User: The target is a bacterial HTH merR-type domain-containing protein, with this sequence: MAISGNPRMMAHDIARGLTNVTPASLKKYTPQDLKVLVNNLQIVLREIRGKQTPQGDLMALKQRNQHLQHINQAITIITNYAKKRKIQL

The starting minibinder is: SIRDAILEYMEKLEQSQNQLKAVINYLAENSEPDDEAADRAIEQIFEKVQELQRQYDRLLSILRQ

Modelled complex:
Amino acid sequence: MAISGNPRMMAHDIARGLTNVTPASLKKYTPQDLKVLVNNLQIVLREIRGKQTPQGDLMALKQRNQHLQHINQAITIITNYAKKRKIQL
Amino acid sequence: SIRDAILEYMEKLEQSQNQLKAVINYLAENSEPDDEAADRAIEQIFEKVQELQRQYDRLLSILRQ
Repeated sequence: MAISGNPRMMAHDIARGLTNVTPASLKKYTPQDLKVLVNNLQIVLREIRGKQTPQGDLMALKQRNQHLQHINQAITIITNYAKKRKIQL
Repeated sequence: SIRDAILEYMEKLEQSQNQLKAVINYLAENSEPDDEAADRAIEQIFEKVQELQRQYDRLLSILRQ
């Protein structure tokens, strides 16, 4: 959790696997914080999807897929957390 | 070869990470609100995934030299 949070930077850290989103960590977030975080995760997701990976660079392709997986997992955790608590995202 | 054995082990580390991430998703989707045992399990499983990623990265560094 970032103390002086930049939500775009947090979304990038999540993609890189440097920060985990868990139900426990989400308890301190307001509904507005959750909306902002999901929005930034979706922006970073689009950036990664639109980025071209050099042909034949298998390690770059694996890293790109890992980052996509980390973002999608974070979105899943946040959306289920909000659904269970009837928070509108 | 030693290189082939390391690559095979790295693939198993990836498979293990993916299986653990699937368990995280299952718990996140199916647990009750404020189920503290499920929350602790998710935290512990993320820690294990990070351990496996560190092992993977170490082996990758070895293969590069």

Advisor: Every structure and outcome discussed here comes from prediction, and none has been measured.

User: What does K21Q+E29D+F46M do?

Advisor: On the binder's first helix, K21 hydrogen-bonds to target Q69, H70 and Q73, and E29 rests against target T76 and N80. On the second, F46 lies across target N20, T22, Q73 and I77. The combination is predicted to be severely damaging, leaving no reliable binding mode. Losing both lysine's reach and the aromatic ring may be costly, but the effects cannot be separated.

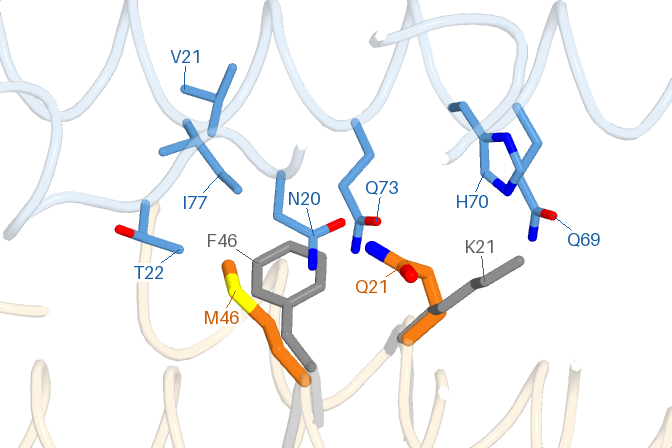
F46M and K21Q are laid onto the earlier design's pose near target T22, Q69, H70, Q73 and I77, with old side chains gray, new ones orange and target residues blue. Here and below, any dashes link polar atoms that lie close in one sampled model; the text follows the consensus of the predictions, so the two can differ.

User: What about F46Y+Q50D+Y56A?

Advisor: Alongside F46, this changes two second-helix residues: Q50 grazes target G17 and N20, and Y56 grazes target M59 and K62. The design ranks far worse, and its placement is uncertain. Tyrosine's hydroxyl may fit poorly where F46 sits, though either other mutation could be responsible.

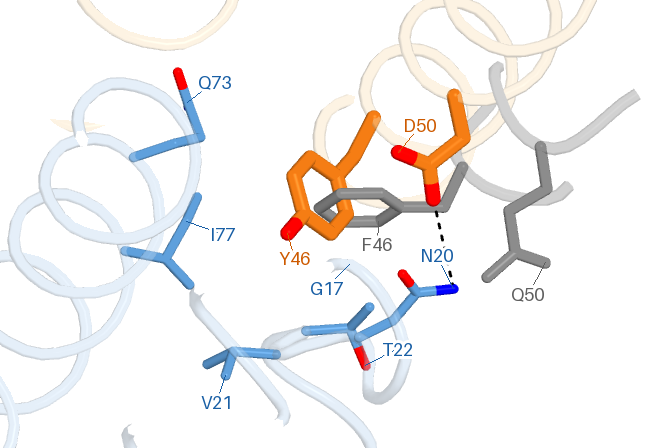
F46Y and Q50D are shown with target G17, N20, T22, Q73 and I77.

User: And N18D+E29D+Y56L?

Advisor: The newly changed position is N18, on the first helix, which hydrogen-bonds to target Q69. This set also ranks far worse, with no dependable pose. Aspartate favors helices less than glutamate does and lacks asparagine's donor group, but no single cause is isolated.

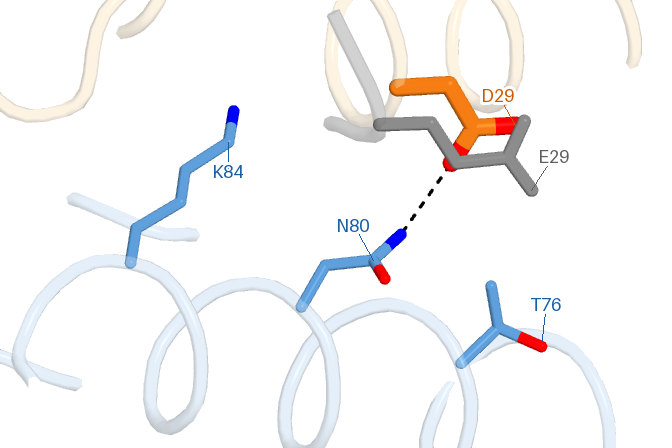
E29D is shown with target T76, N80 and K84.

User: How does L60M fare alone?

Advisor: L60, late in the binder's second helix, touches target M59. The mutation is predicted to be tolerated, with no real change in rank. Methionine makes no consistent target contact, which suggests that leucine's contributes little here. The starting design remains the current lead.

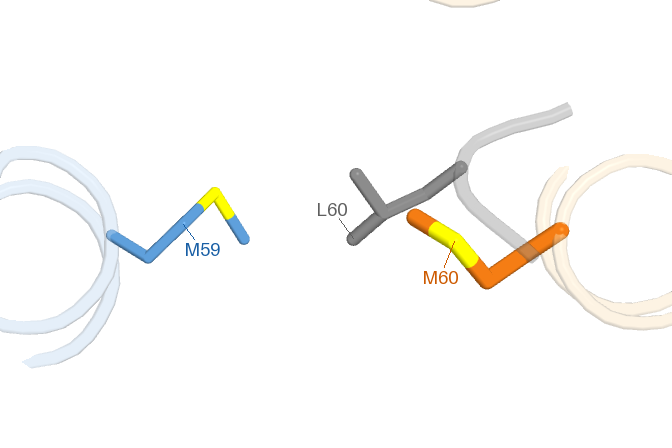
L60M is shown beside target M59.

User: What happens with D39P?

Advisor: Binder D39, early in the second helix, forms a salt bridge with target K27. Proline is predicted to be highly damaging, and the binder no longer docks convincingly. It removes the negative charge and constrains the backbone, and either could matter.

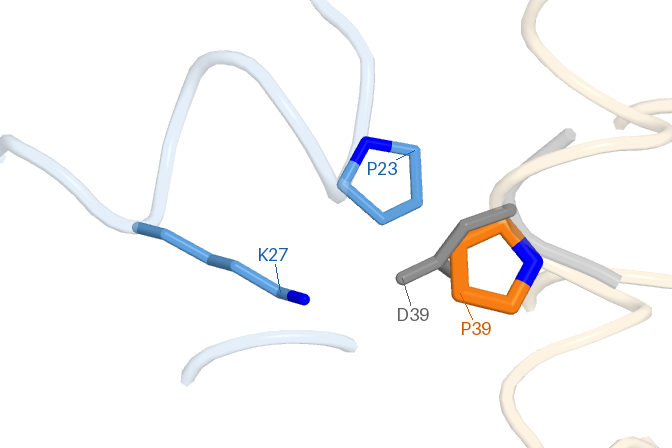
D39P is shown with target P23 and K27.

User: What does N30D do?

Advisor: N30 ends the binder's first helix and only brushes target K84. The design ranks worse. Aspartate makes the same faint contact, so the contacts do not explain the decline.

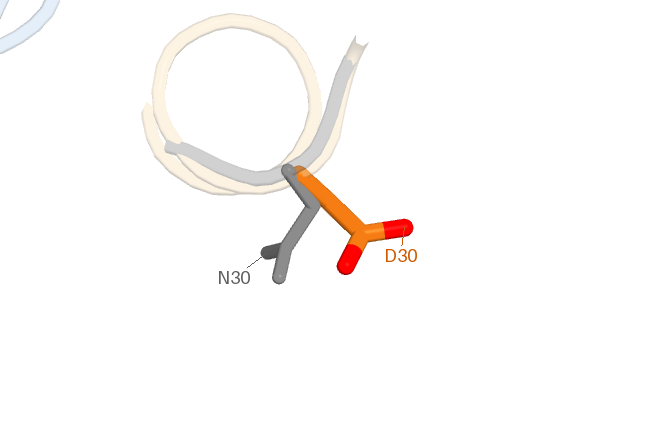
N30D is shown with no target residue close enough to be drawn.

User: How about N18H+S31K+D39L?

Advisor: Binder N18 bonds to target Q69, and D39 pairs with target K27. S31, in the loop between the binder's helices, hydrogen-bonds to target K84 through both backbone and side chain. The design ranks far worse, with no trustworthy pose. Removing an acid and adding a lysine plausibly clashes with this positively charged region, although N18H may contribute.

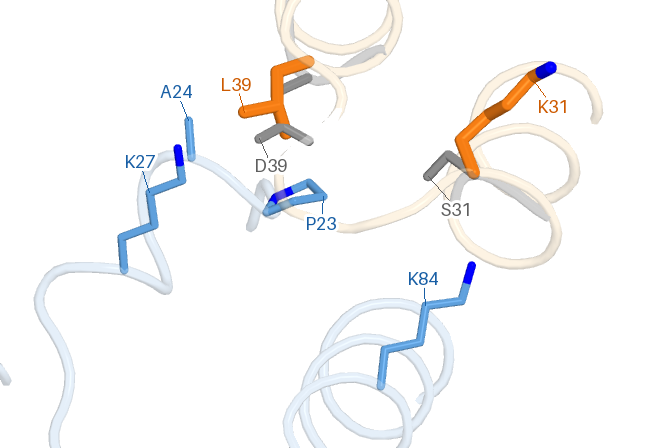
D39L and S31K are shown with target P23, A24, K27 and K84.

User: What about reversing a charge with E29K?

Advisor: Binder E29 lies against target T76 and N80. Lysine is predicted to be advantageous, and this design becomes the current lead. It touches the same two residues, while binder N25 gains contact with target Q73. Binder K21 packs less against target Q69, and L60 leaves target M59. No new salt bridge appears, and the contacts offer no clear reason for the gain.

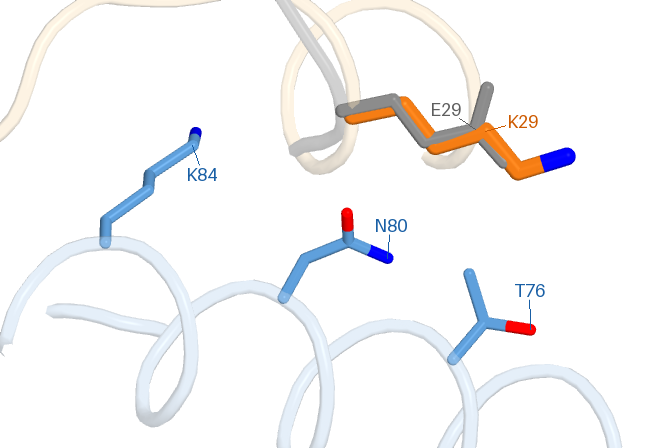
E29K is shown with target T76, N80 and K84.

User: What does N18L+A28P+F46L do to that lead?

Advisor: Besides N18 and F46, this changes first-helix A28, which touches target I77 and makes a backbone hydrogen bond to target K84. The result is a far worse rank and a shifted pose. L18 merely rests on target Q69, P28 moves to target N80, and L46 keeps only target T22 and I77. Binder K21 and N25 lose hydrogen bonds, apparently a greater cost than new second-helix contacts can repay.

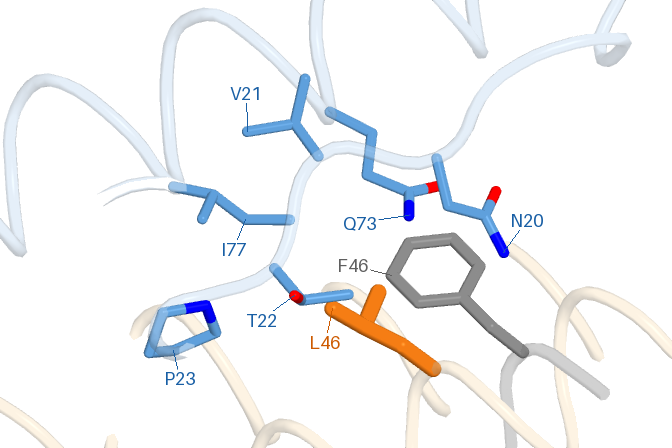
F46L is shown with target N20, T22, Q73 and I77.

User: And L60M, now with K29 present?

Advisor: In the current lead, binder L60 has no lasting target contact. The mutation is again predicted to be tolerated, ranking about level. M60 reaches target M59 while binder N25 loses its packing against target Q73, and the lead is unchanged.

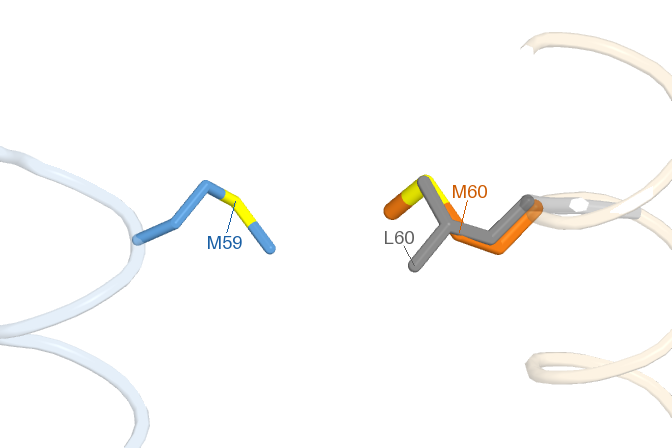
L60M is shown next to target M59.

User: How does K29P fare?

Advisor: Binder K29 sits against target T76 and N80. Proline ranks far worse. It only skims target N80 and K84, and binder N25, A28 and I42 lose packing against target Q73, I77 and T22, respectively. Proline lacks the backbone NH that a helix uses, so it probably distorts this end of the first helix.

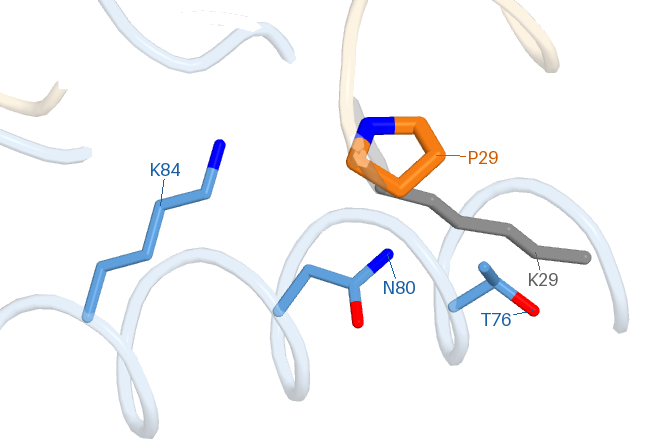
K29P is shown with target T76, N80 and K84.

User: What about K21I?

Advisor: Binder K21 hydrogen-bonds to target Q69, H70 and the backbone-linked partner Q73. Isoleucine is predicted to be strongly damaging. It touches target Q69 and Q73 without those bonds, and packing loosens at binder N25, A28 and K29, though Q17 and Q53 find new bonds. This polar patch seems to need a long hydrogen-bond donor.

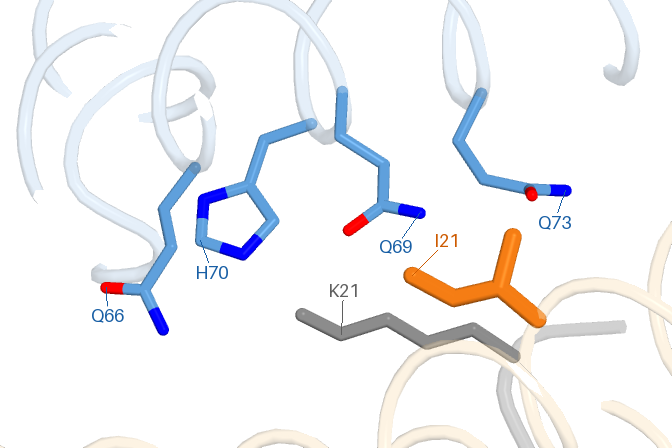
K21I is shown with target Q66, Q69, H70 and Q73.

User: And K21R?

Advisor: This replaces the same lysine facing target Q69, H70 and Q73. Arginine ranks better and is carried forward with E29K in the current lead. It gives up target Q69 but both bonds to and lies against H70 and Q73. Binder Q17 also bonds to target H70, and Q50 to the backbone of target L18, while K29 leaves target N80. Arginine's flat tip, with several donors, likely lets it pack and bond at once.

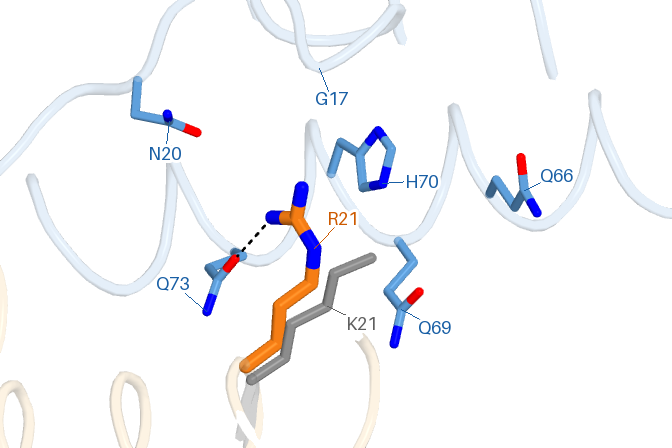
K21R is shown with target Q66, Q69, H70 and Q73.

User: What does L7I+V23R+L60M do?

Advisor: On the binder's first helix, L7 grazes target M59 and V23 has no persistent contact. Binder L60 now brushes target M59 and Q63. The trio is predicted to be advantageous, and all three join the current lead. I7 settles against target L58 and M59, and M60 against target M59 and Q63, while R23 stays clear of the target. Binder M10 also meets target M59, E11 pairs with target K62, and Q53 bonds to target Q66.

Fuller hydrophobic coverage of target M59 is a plausible reason. No single mutation earns the credit, and L60M alone makes no clear difference in earlier leads.

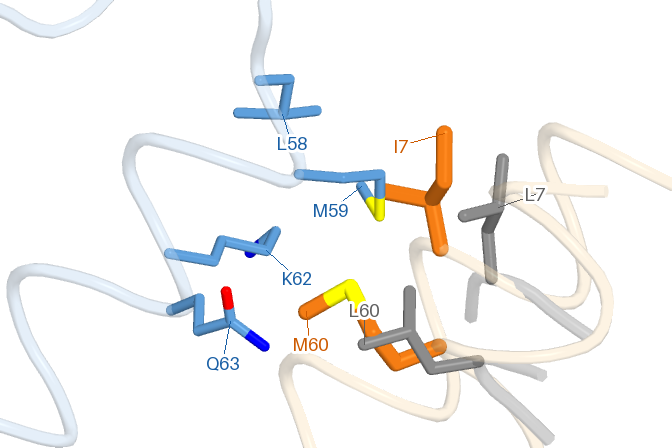
L60M and L7I are shown with target L58, M59, K62 and Q63.

User: How about A28V?

Advisor: Binder A28 now contributes only its backbone bond to target K84. Valine is predicted to be tolerated, leaving the rank about the same and the lead unchanged. It keeps that bond and adds contact with target I77 and N80. Lost hydrogen bonds at binder N18 and S31 may offset the added packing.

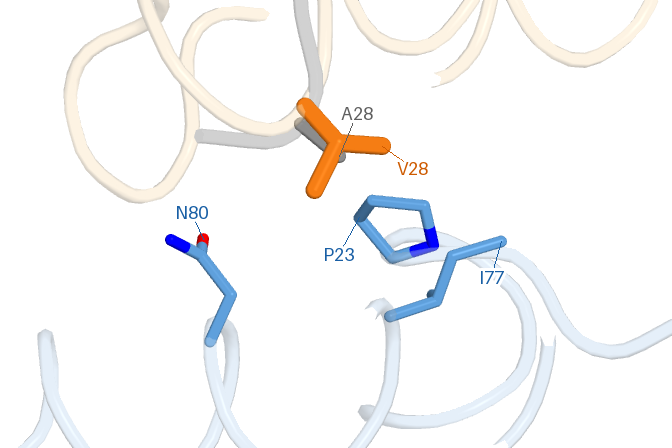
A28V is shown with target P23, I77 and N80.

User: What happens with R21V+F46L+L63K?

Advisor: Binder R21 engages target H70 and Q73, F46 spans target N20, T22, Q73 and I77, and L63, near the C-terminus, touches target M59. The design ranks far worse. V21 reaches only target Q69, L46 keeps only target T22 and I77, and K63 still touches target M59. Binder Q17, N18 and N25 lose their bonds to target H70, Q69 and Q73. The resemblance to K21I suggests a role for position 21, without clearing the other mutations.

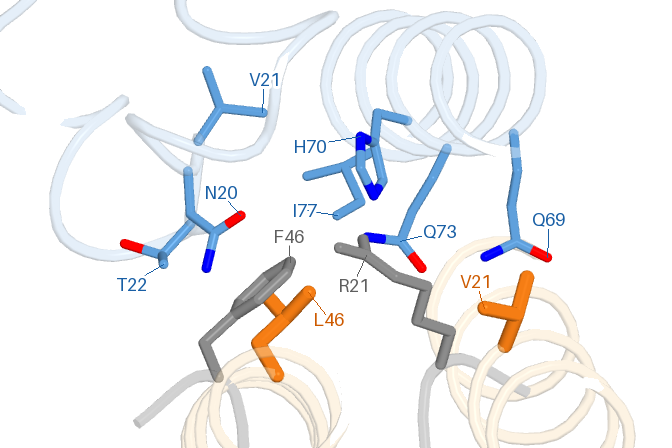
F46L and R21V are shown with target N20, T22, Q69, H70, Q73 and I77.

User: What about Q50R?

Advisor: Binder Q50 lightly touches the target loop at G17, L18 and N20. The rank is essentially unchanged, so the lead stays. Arginine only skims target N20, and binder Q17 and R21 lose some contact with target H70. Position 50 appears peripheral.

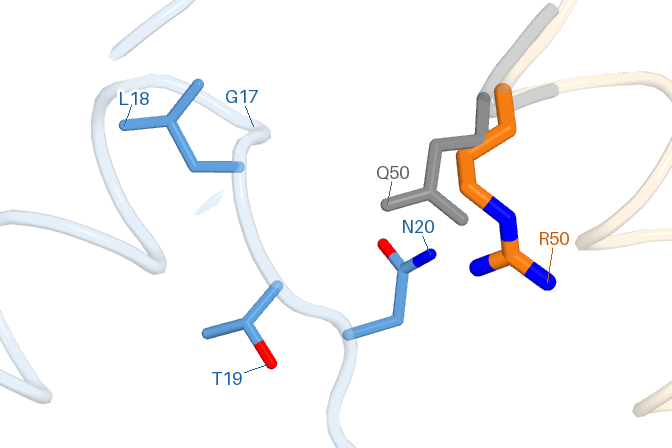
Q50R is shown with target G17, L18, T19 and N20.

User: And Y56Q?

Advisor: Binder Y56 now rests against target Q66. Glutamine is predicted to be damaging. It hydrogen-bonds to target Q66, but binder I7 leaves target L58, E11 loses its salt bridge to target K62, and Q17 its bond to target H70. The ring's bulk may support the surrounding interface in a way that the new bond cannot.

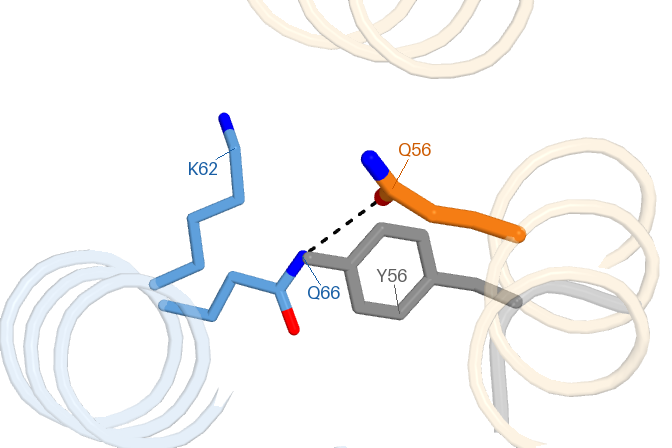
Y56Q is shown with target K62 and Q66.

User: How does P33E+Q50R+R64Q fare?

Advisor: In the binder's loop, P33 touches target K84. Q50 skirts the target loop, and R64, near the binder's end, touches target M59 and bonds to target Q63. The set is predicted to be tolerated, with no clear gain, and is not kept. E33 forms a salt bridge with target R85, R50 skims target N20, and Q64 only grazes target M59. The new bridge may balance losses around target M59 and H70.

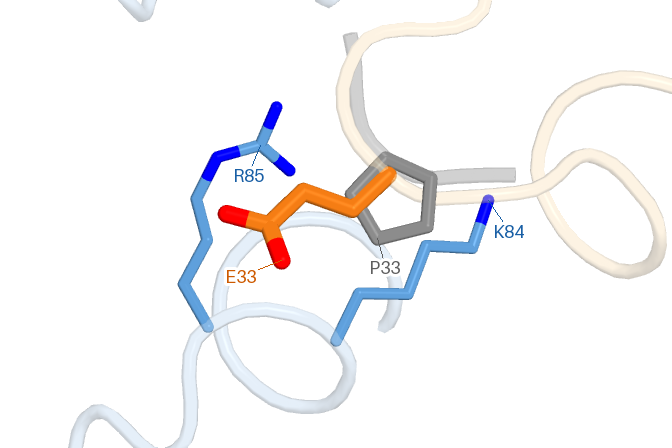
P33E is shown with target K84 and R85.

User: Which design is best overall, and what does this target want?

Advisor: The best carries L7I+K21R+V23R+E29K+L60M. It ranks far better than the start and has a confidently predicted interface: SIRDAIIEYMEKLEQSQNQLRARINYLAKNSEPDDEAADRAIEQIFEKVQELQRQYDRLMSILRQ

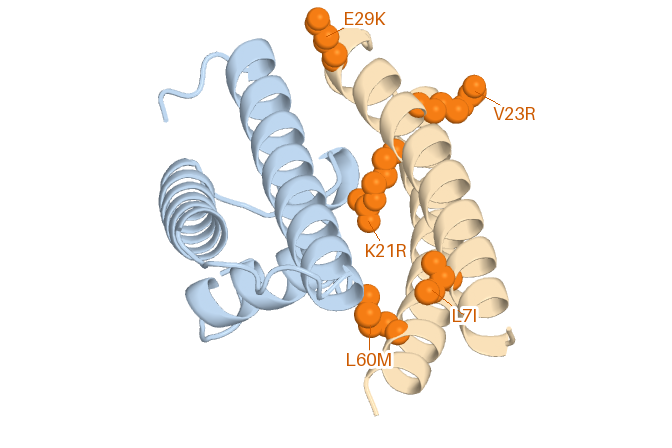
The whole final complex is shown with the target pale blue, the binder pale orange and side chains that differ from the start as orange spheres.

At the center, the predictions favor a long donor at binder position 21, with arginine ahead of lysine against target H70 and Q73. Polar binder residues Q17, N18, N25 and Q53 extend that network. They also favor keeping binder F46 across target T22 and I77, although it is never changed alone, and tyrosine over glutamine at position 56.

At one end, the favored design surrounds target M59 with hydrophobic binder residues I7, M10, M60 and L63, while binder E11 and E14 pair with target K62. At the other, binder D39 and D34 meet target K27 and R85, and S31 bonds to target K84. Lysine is preferred at binder position 29, for reasons the contacts leave open.

The predictions argue against proline at binder positions 29 and 39, a branched hydrophobic residue at 21, and aspartate at 30. Positions 28 and 50 allow some variation, but an extra contact there or elsewhere need not improve predicted binding when others are lost.